# Reading a minibinder's interface with acetyl-CoA carboxylase

The target is the carboxyl transferase beta subunit of bacterial acetyl-coenzyme A carboxylase, the enzyme that makes malonyl-CoA for fatty acid synthesis. Its binding site is built mostly from helices and loops, with nonpolar patches among polar and charged side chains.

Target sequence: MPLFGNPKSRAHNIPQKRKGVPDGQWVKCEDCGEIIYKKTLDENFKVCSKCNFHFTLTAYERISQFVDENSFEEFDKDMKSGDPLGFKGPKAYPVKLEEDQKSTGMIDACVIGKALLEANKIALGVTDSRFIMGTMGQVVGEKITRITEYATENKLPLIIISGSGGGARMYEGLISLMQMAKTSAALARHNKAGLLYISILTNPTMAGVLASFATLGDIIIAEPKALIGFTGPRVIEQTIRQKLPEGFQTSEFLLEHGLIDIVSHRKNLKNIVLQLITYLS

Starting binder sequence: MRRLSRRERRKERVARLARWVSLFSEEAEDTDDDEAILAFFLMFYSTLSYLLGLEEDDDGDDSDEAVEKVVEAFLEFLSSERFLEALKKVLE

The two are predicted to dock like this:
Amino acid sequence: MPLFGNPKSRAHNIPQKRKGVPDGQWVKCEDCGEIIYKKTLDENFKVCSKCNFHFTLTAYERISQFVDENSFEEFDKDMKSGDPLGFKGPKAYPVKLEEDQKSTGMIDACVIGKALLEANKIALGVTDSRFIMGTMGQVVGEKITRITEYATENKLPLIIISGSGGGARMYEGLISLMQMAKTSAALARHNKAGLLYISILTNPTMAGVLASFATLGDIIIAEPKALIGFTGPRVIEQTIRQKLPEGFQTSEFLLEHGLIDIVSHRKNLKNIVLQLITYLS
Amino acid sequence: MRRLSRRERRKERVARLARWVSLFSEEAEDTDDDEAILAFFLMFYSTLSYLLGLEEDDDGDDSDEAVEKVVEAFLEFLSSERFLEALKKVLE
């Protein structure tokens, strides 16, 4: 059906269709509006070449880019949430869990294991915002605790790469918030053993994840332009009825205010972390 | 890359954490979300659990000063109107 007379909704940068290029292979950068061929984006670490906006990676994509090829050994892959409160909201928790397990291929929102960085052994945890927005629940909390304990027992540096579009997992109520204390205690023991913890923040990192293990790094690195905060800037502006400074709660704002240590393009994360491990371990 | 002693790294880490606690405390004053206020309480509790889980490797007053600042921020939050209002609603 022709789109004659379709008005001002024509996007600038919509590519002309060419032989062999399906229409579904283009994405729009949510920061600068640039229309990008998906294959080109994937080849550039899923980073917009115009404005350096960092598109979300799955946990396994993150691991593949970060560690030595074929070096990752996953722990506790089959750990599942229960339904501890019998949540009776609009959708039962077991139903939501099954839906997101089907849609993502994951059991829950966190992947942990051991790996190598240029042959240096590390303990690694990665959260994944695709699974119930990457929210903090019992499984995320337990996995972060276990990989931290593994790092402590094996005298390894710990790297946790965080991405969470939401806070506490509402289906678990206060139990999900108690994971903040559990993960923090494990990280204290890791630090007491004299071991290095590097926290890497990605877009977005919010709420209970941020207020717990994500801010407890010896070094905190963030990808550029990541939204990192407890509540979103729009909610804050509505509450106080004032405009927030440009870039509030971004990686760059946090760096300027001494809340994180490094802002780094995704392509450089492996090298920066390796340098830190070498120098600080 | 700058070489830091374990004491210097701990001191920098605690100072940064105090800045996070200060920022989160300000966000608690700026929110109407009672659940978020209770999460800020748990954040302070978690921060103290982290700090108390550390053993002192040095006798430096700067490290004790930073912990004291976190404790003071926590006590101010517990006394804040927003936290007390949120707590009152939960108890009703």

The binder has 92 residues and meets the site mainly through two helices. Every mutation is in the binder, and every residue numbered above 92 belongs to the target. All structures and binding effects here are a computer model's presumably reasonable guesses, not measurements.

## Round 1: R3K/F24G/D30K

What happens when R3K/F24G/D30K puts lysines in two loops and removes a ring from the first helix? The design ranks about level with the start, which remains the best design so far.

Binder F24 lies against target L210, A211 and F230, whereas glycine only grazes F230. Binder W20 and M43 now reach F230, which may compensate. K3 loses the backbone hydrogen bond to target Y279, and K30 adds target I236 to the existing contact with I240.

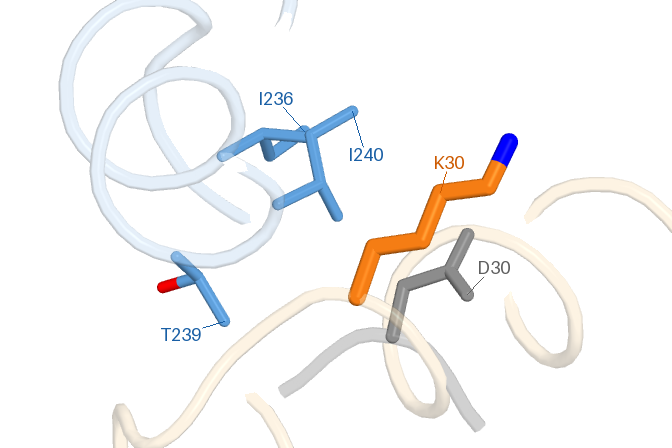
D30K beside target I236, T239 and I240, with the old side chain in gray, the new one in orange and target residues in blue. Only one of the repeated predictions is pictured each time, with dashes for its possible hydrogen bonds; some don't hold up in repeat predictions, and the text doesn't count them.

## Round 2: D30E/L42M/S46T

How do the conservative swaps D30E/L42M/S46T fare? They are predicted to be harmless but no help, and are not kept.

E30 stays against target I240 and adds a backbone hydrogen bond to T239. In the second helix, M42 reaches target M180 as well as L177 and M178. T46 trades serine's hydrogen bond to the A181 backbone for contact with M180, A181 and S184. Extra contacts evidently need not improve a design.

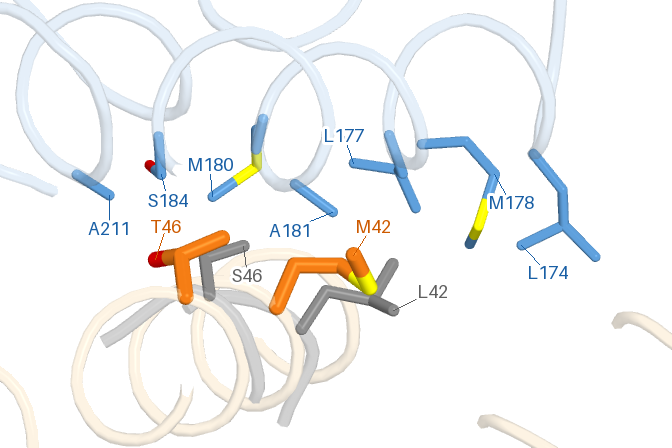
L42M and S46T near target L177, M178, M180, A181 and S184.

## Round 3: W20F/E27D/T31S

What if three side chains shrink, as in W20F/E27D/T31S? The design ranks lower and is dropped.

The model cannot place this variant reliably, so only the old contacts offer clues. In the first helix, W20 nestles among target L210, T215, L254 and L259 and hydrogen-bonds to the L259 backbone. E27 hydrogen-bonds to target Q249 and the backbone of F230 and T231, while loop residue T31 just brushes T239. Phenylalanine lacks tryptophan's ring NH and aspartate has less reach than glutamate, so either could be responsible.

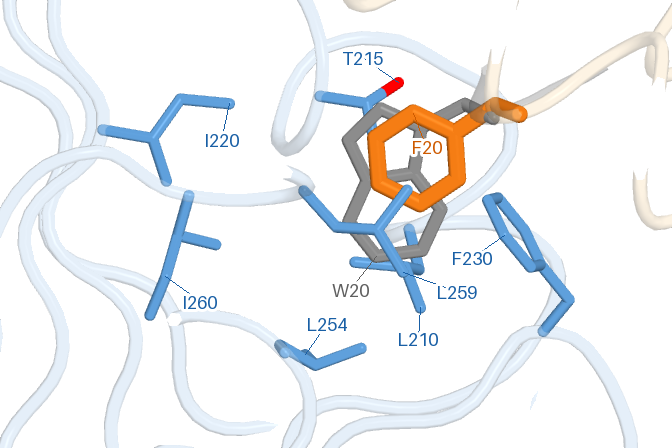
W20F among target L210, T215, F230, L254 and L259.

## Round 4: W20Q

What does W20Q do by itself? Predicted affinity falls, and the tryptophan stays.

No trustworthy bound arrangement emerges, and this time a single mutation is responsible. Glutamine can donate a hydrogen bond, but it probably cannot replace a broad ring against target L210, L254 and L259.

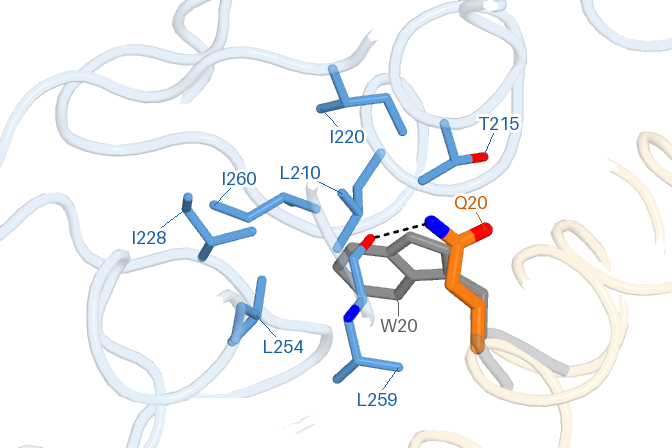
W20Q with target L210, T215, L254 and L259.

## Round 5: W20V/E27M/L54Y

How does W20V/E27M/L54Y compare with the start? It ranks lower, with an uncertain placement on the target, and is set aside.

Valine is nonpolar but much smaller than W20. Methionine cannot reproduce the hydrogen bonds of E27, and tyrosine adds bulk where L54, in the second helix, meets target N191. The loss fits a need for tryptophan at 20, though the three effects cannot be separated.

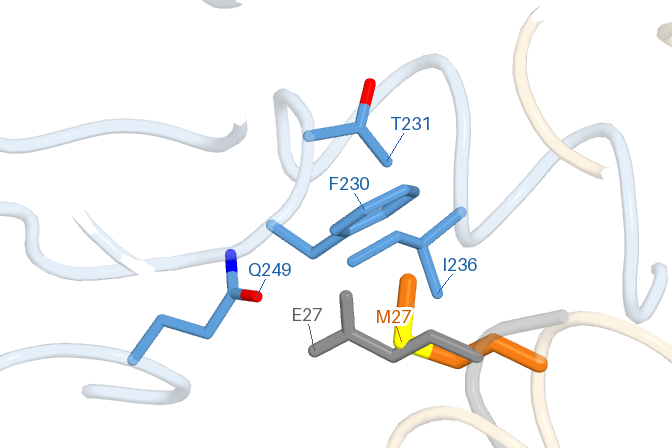
E27M beside target F230, T231, I236 and Q249.

## Round 6: R16Y/W20R/Y50F

What comes of rearranging rings and charge with R16Y/W20R/Y50F? The combination is predicted to be harmful and is discarded.

The model finds no dependable way to seat it. Binder R16, in the first helix, had a salt bridge to target D261 and a hydrogen bond to the G217 backbone, and tyrosine lacks its charge. R20 would bring a charge among the target's leucines. F50, in the second helix, lacks the hydroxyl of a ring that rested on target L187, A188 and L216. Any of these may contribute.

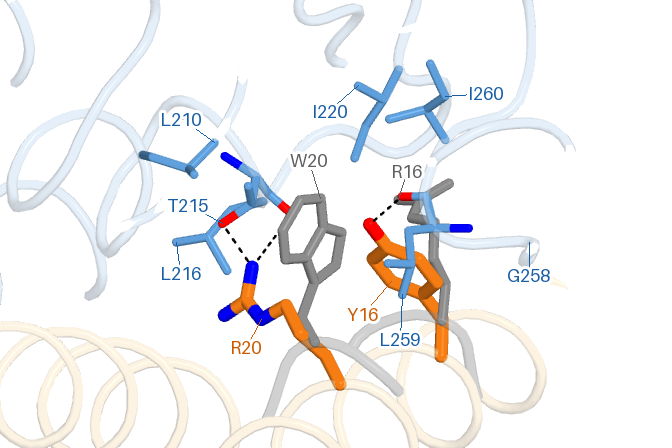
R16Y and W20R near target L210, T215, I220 and L259.

## Round 7: R3Q

What does R3Q change in the binder's opening loop? The ranking hardly moves, so the start is retained.

The backbone hydrogen bond to target Y279 disappears, as it did with lysine, and binder M1 leaves target L276. These peripheral contacts appear to count for little.

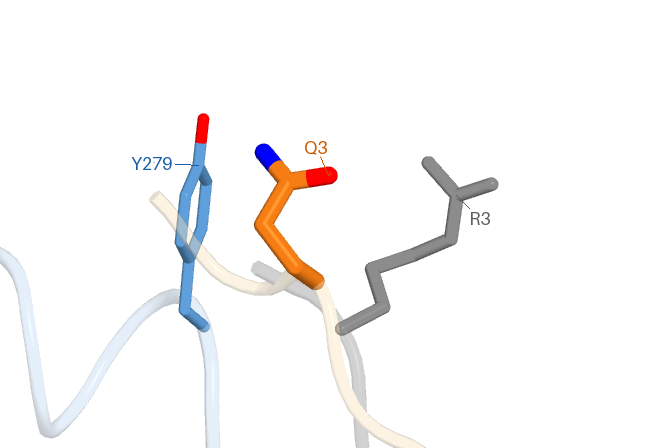
R3Q next to target Y279.

## Round 8: L42E

What is the effect of L42E, an acid in place of a leucine in the second helix? Predicted affinity holds steady, and the mutation is not adopted here.

L42 touches target L177 and M178, while E42 touches L177 and M180. Binder F41 and Y45 gain contact with L177, perhaps helping to keep it covered. With leucine, methionine and glutamate all tolerated, position 42 looks permissive.

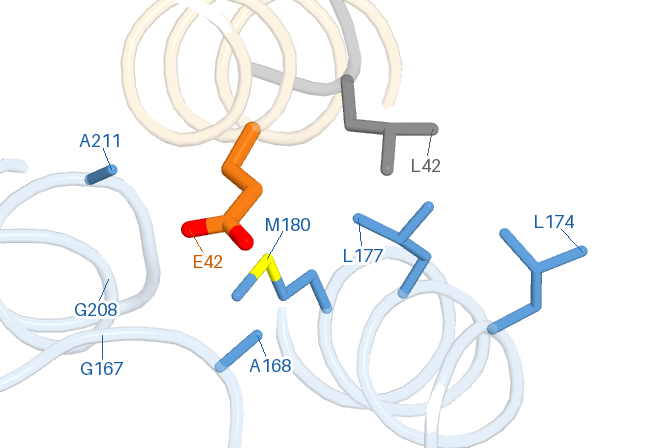
L42E near target A168, L177, M180 and A211.

## Round 9: M1A/L23R/F24L

Where does M1A/L23R/F24L land? It ranks alongside the start, which stays the best design so far.

A1 gives up methionine's contacts with target L276 and Y279. In the first helix, L23 only skims target L259, whereas the longer R23 lies against both L259 and F248. L24 keeps F230 but loses L210 and A211. Gains and losses may cancel, or each may be minor.

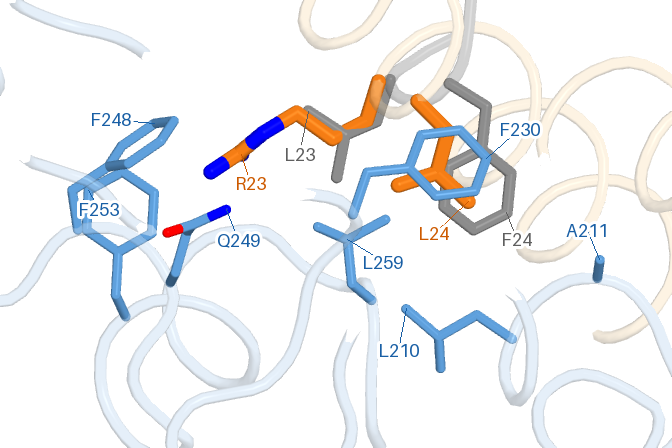
F24L and L23R with target L210, A211, F230, F248 and L259.

## Round 10: R10I/L23Y/L42E

What follows from combining R10I/L23Y/L42E? Predicted affinity rises sharply, and this becomes the best design so far.

Y23 spreads across target F248, F253, L254 and L259 and hydrogen-bonds to the Q249 backbone. A ring with a polar tip suits such a nonpolar patch bordered by backbone. Position 10, in the first helix, has no lasting target contact before or after, and E42 now rests on M180. The binder also shifts, and its R9 and R16 gain hydrogen bonds to target N191 and the T215 backbone, respectively.

Since L42E alone was neutral, L23Y is the likeliest source of the gain, but it is never tested alone. All three mutations carry forward.

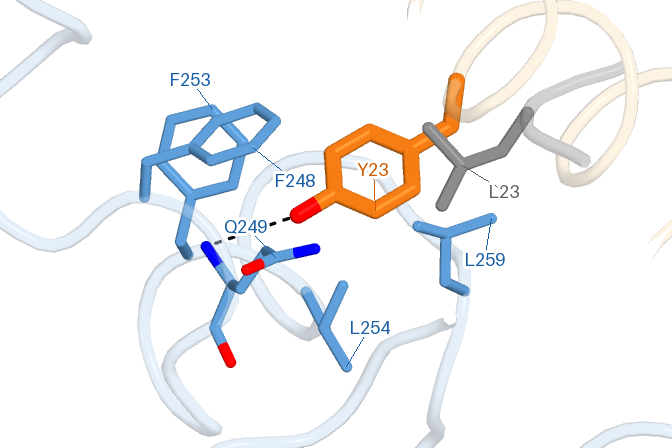
L23Y among target F248, Q249, F253, L254 and L259.

## Round 11: D33L/S49G/D57L

What happens when D33L/S49G/D57L replaces three polar side chains? The design ranks lower than the round 10 binder and is not kept.

In the loops, L33 loses aspartate's hydrogen bond to target T231, and L57 exchanges a salt bridge with K192 for simple contact with R189 and K192. In the second helix, S49 sat against target A181, which glycine hardly reaches. Binder R16 also loses its hydrogen bonds to the target backbone. The lost polar bonds or glycine's tendency to loosen helices could explain the decline.

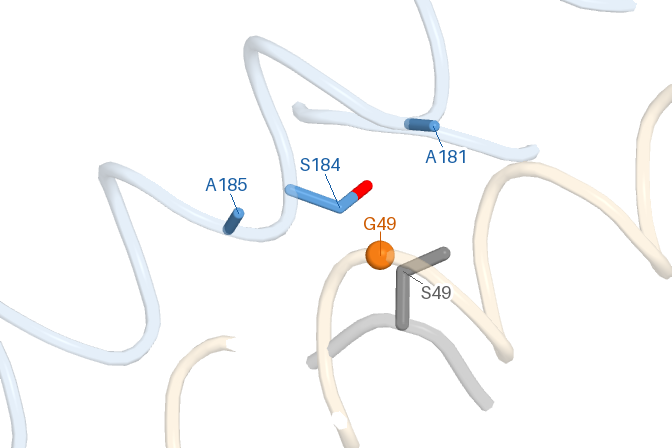
S49G facing target A181, S184 and A185.

## Round 12: R16E/M43N/S46H

How does the interface respond to R16E/M43N/S46H? Predicted affinity falls steeply, with no credible binding arrangement, and the mutations are dropped.

R16 was hydrogen-bonding to the backbone of target T215 and G217. Glutamate cannot donate those bonds and may be repelled by target D218 and D261. In the second helix, asparagine replaces a methionine lying against target A211, T215 and F230. Histidine may crowd the spot where S46 bonded to the A211 backbone. Their individual costs are unknown.

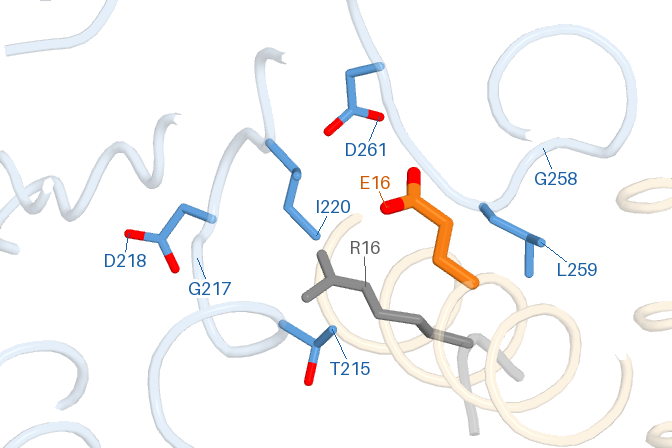
R16E, with the variant overlaid on the earlier design's pose, near target T215, G217, D218 and D261.

## Round 13: Y50W

What does the larger ring of Y50W bring? It is predicted to be very harmful, so tyrosine remains.

W50 keeps tyrosine's contacts with target S184, L187, A188 and L216 and adds N191. Elsewhere, binder F40 loses target F230 and binder L54 loses N191. The bigger ring may nudge the second helix out of place, but these modest changes do not account for so large a drop.

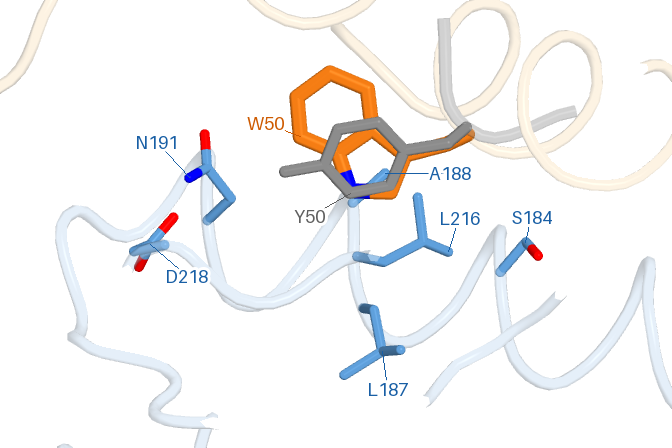
Y50W against target S184, L187, A188, N191 and L216.

## Round 14: G53E

What does G53E do near the end of the second helix? The design ranks higher, and the mutation is kept.

Glycine offered only a backbone hydrogen bond to target K192. Glutamate preserves it, lies along A185, A188 and R189, and forms salt bridges with R189 and K192. Binder D57 loses its own bridge to K192, and L54 leaves A188 and N191. Matching the target's positive charges probably outweighs these losses, and replacing glycine may also steady the helix.

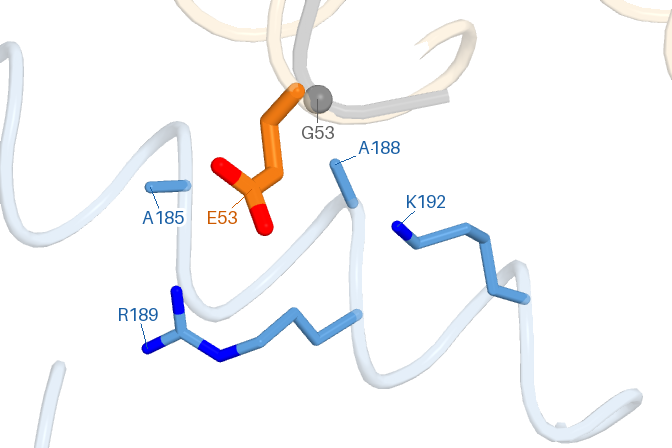
G53E with target A185, A188, R189 and K192.

## What this target wants from a binder

The best design overall carries R10I/L23Y/L42E/G53E. It ranks far higher than the start, and its interface is predicted with confidence.

Final binder sequence: MRRLSRRERIKERVARLARWVSYFSEEAEDTDDDEAILAFFEMFYSTLSYLLELEEDDDGDDSDEAVEKVVEAFLEFLSSERFLEALKKVLE

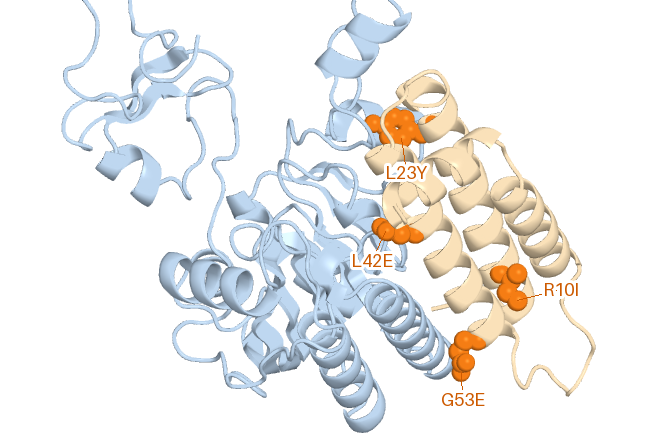
The final complex, with the target in pale blue, the binder in pale orange and the side chains that differ from the start as orange spheres.

The predictions favor two aromatic residues on the binder's first helix: tryptophan at 20 and, probably, tyrosine at 23, together covering target L210, F230, F253, L254 and L259. On the second helix they favor tyrosine over tryptophan at 50, and glutamate at 53 facing target R189 and K192.

Binder R16 and E27 bond to the target backbone, M43 supplies nonpolar contact, and position 46 accepts a small serine or threonine. These look worth preserving, although they were only changed in combinations. Positions 1, 3, 24, 30 and 42 appear more forgiving.

The predictions argue most clearly against replacing W20 or enlarging Y50. More tentatively, they discourage an acid at 16 and stripping the polar side chains from 33, 49 and 57 together.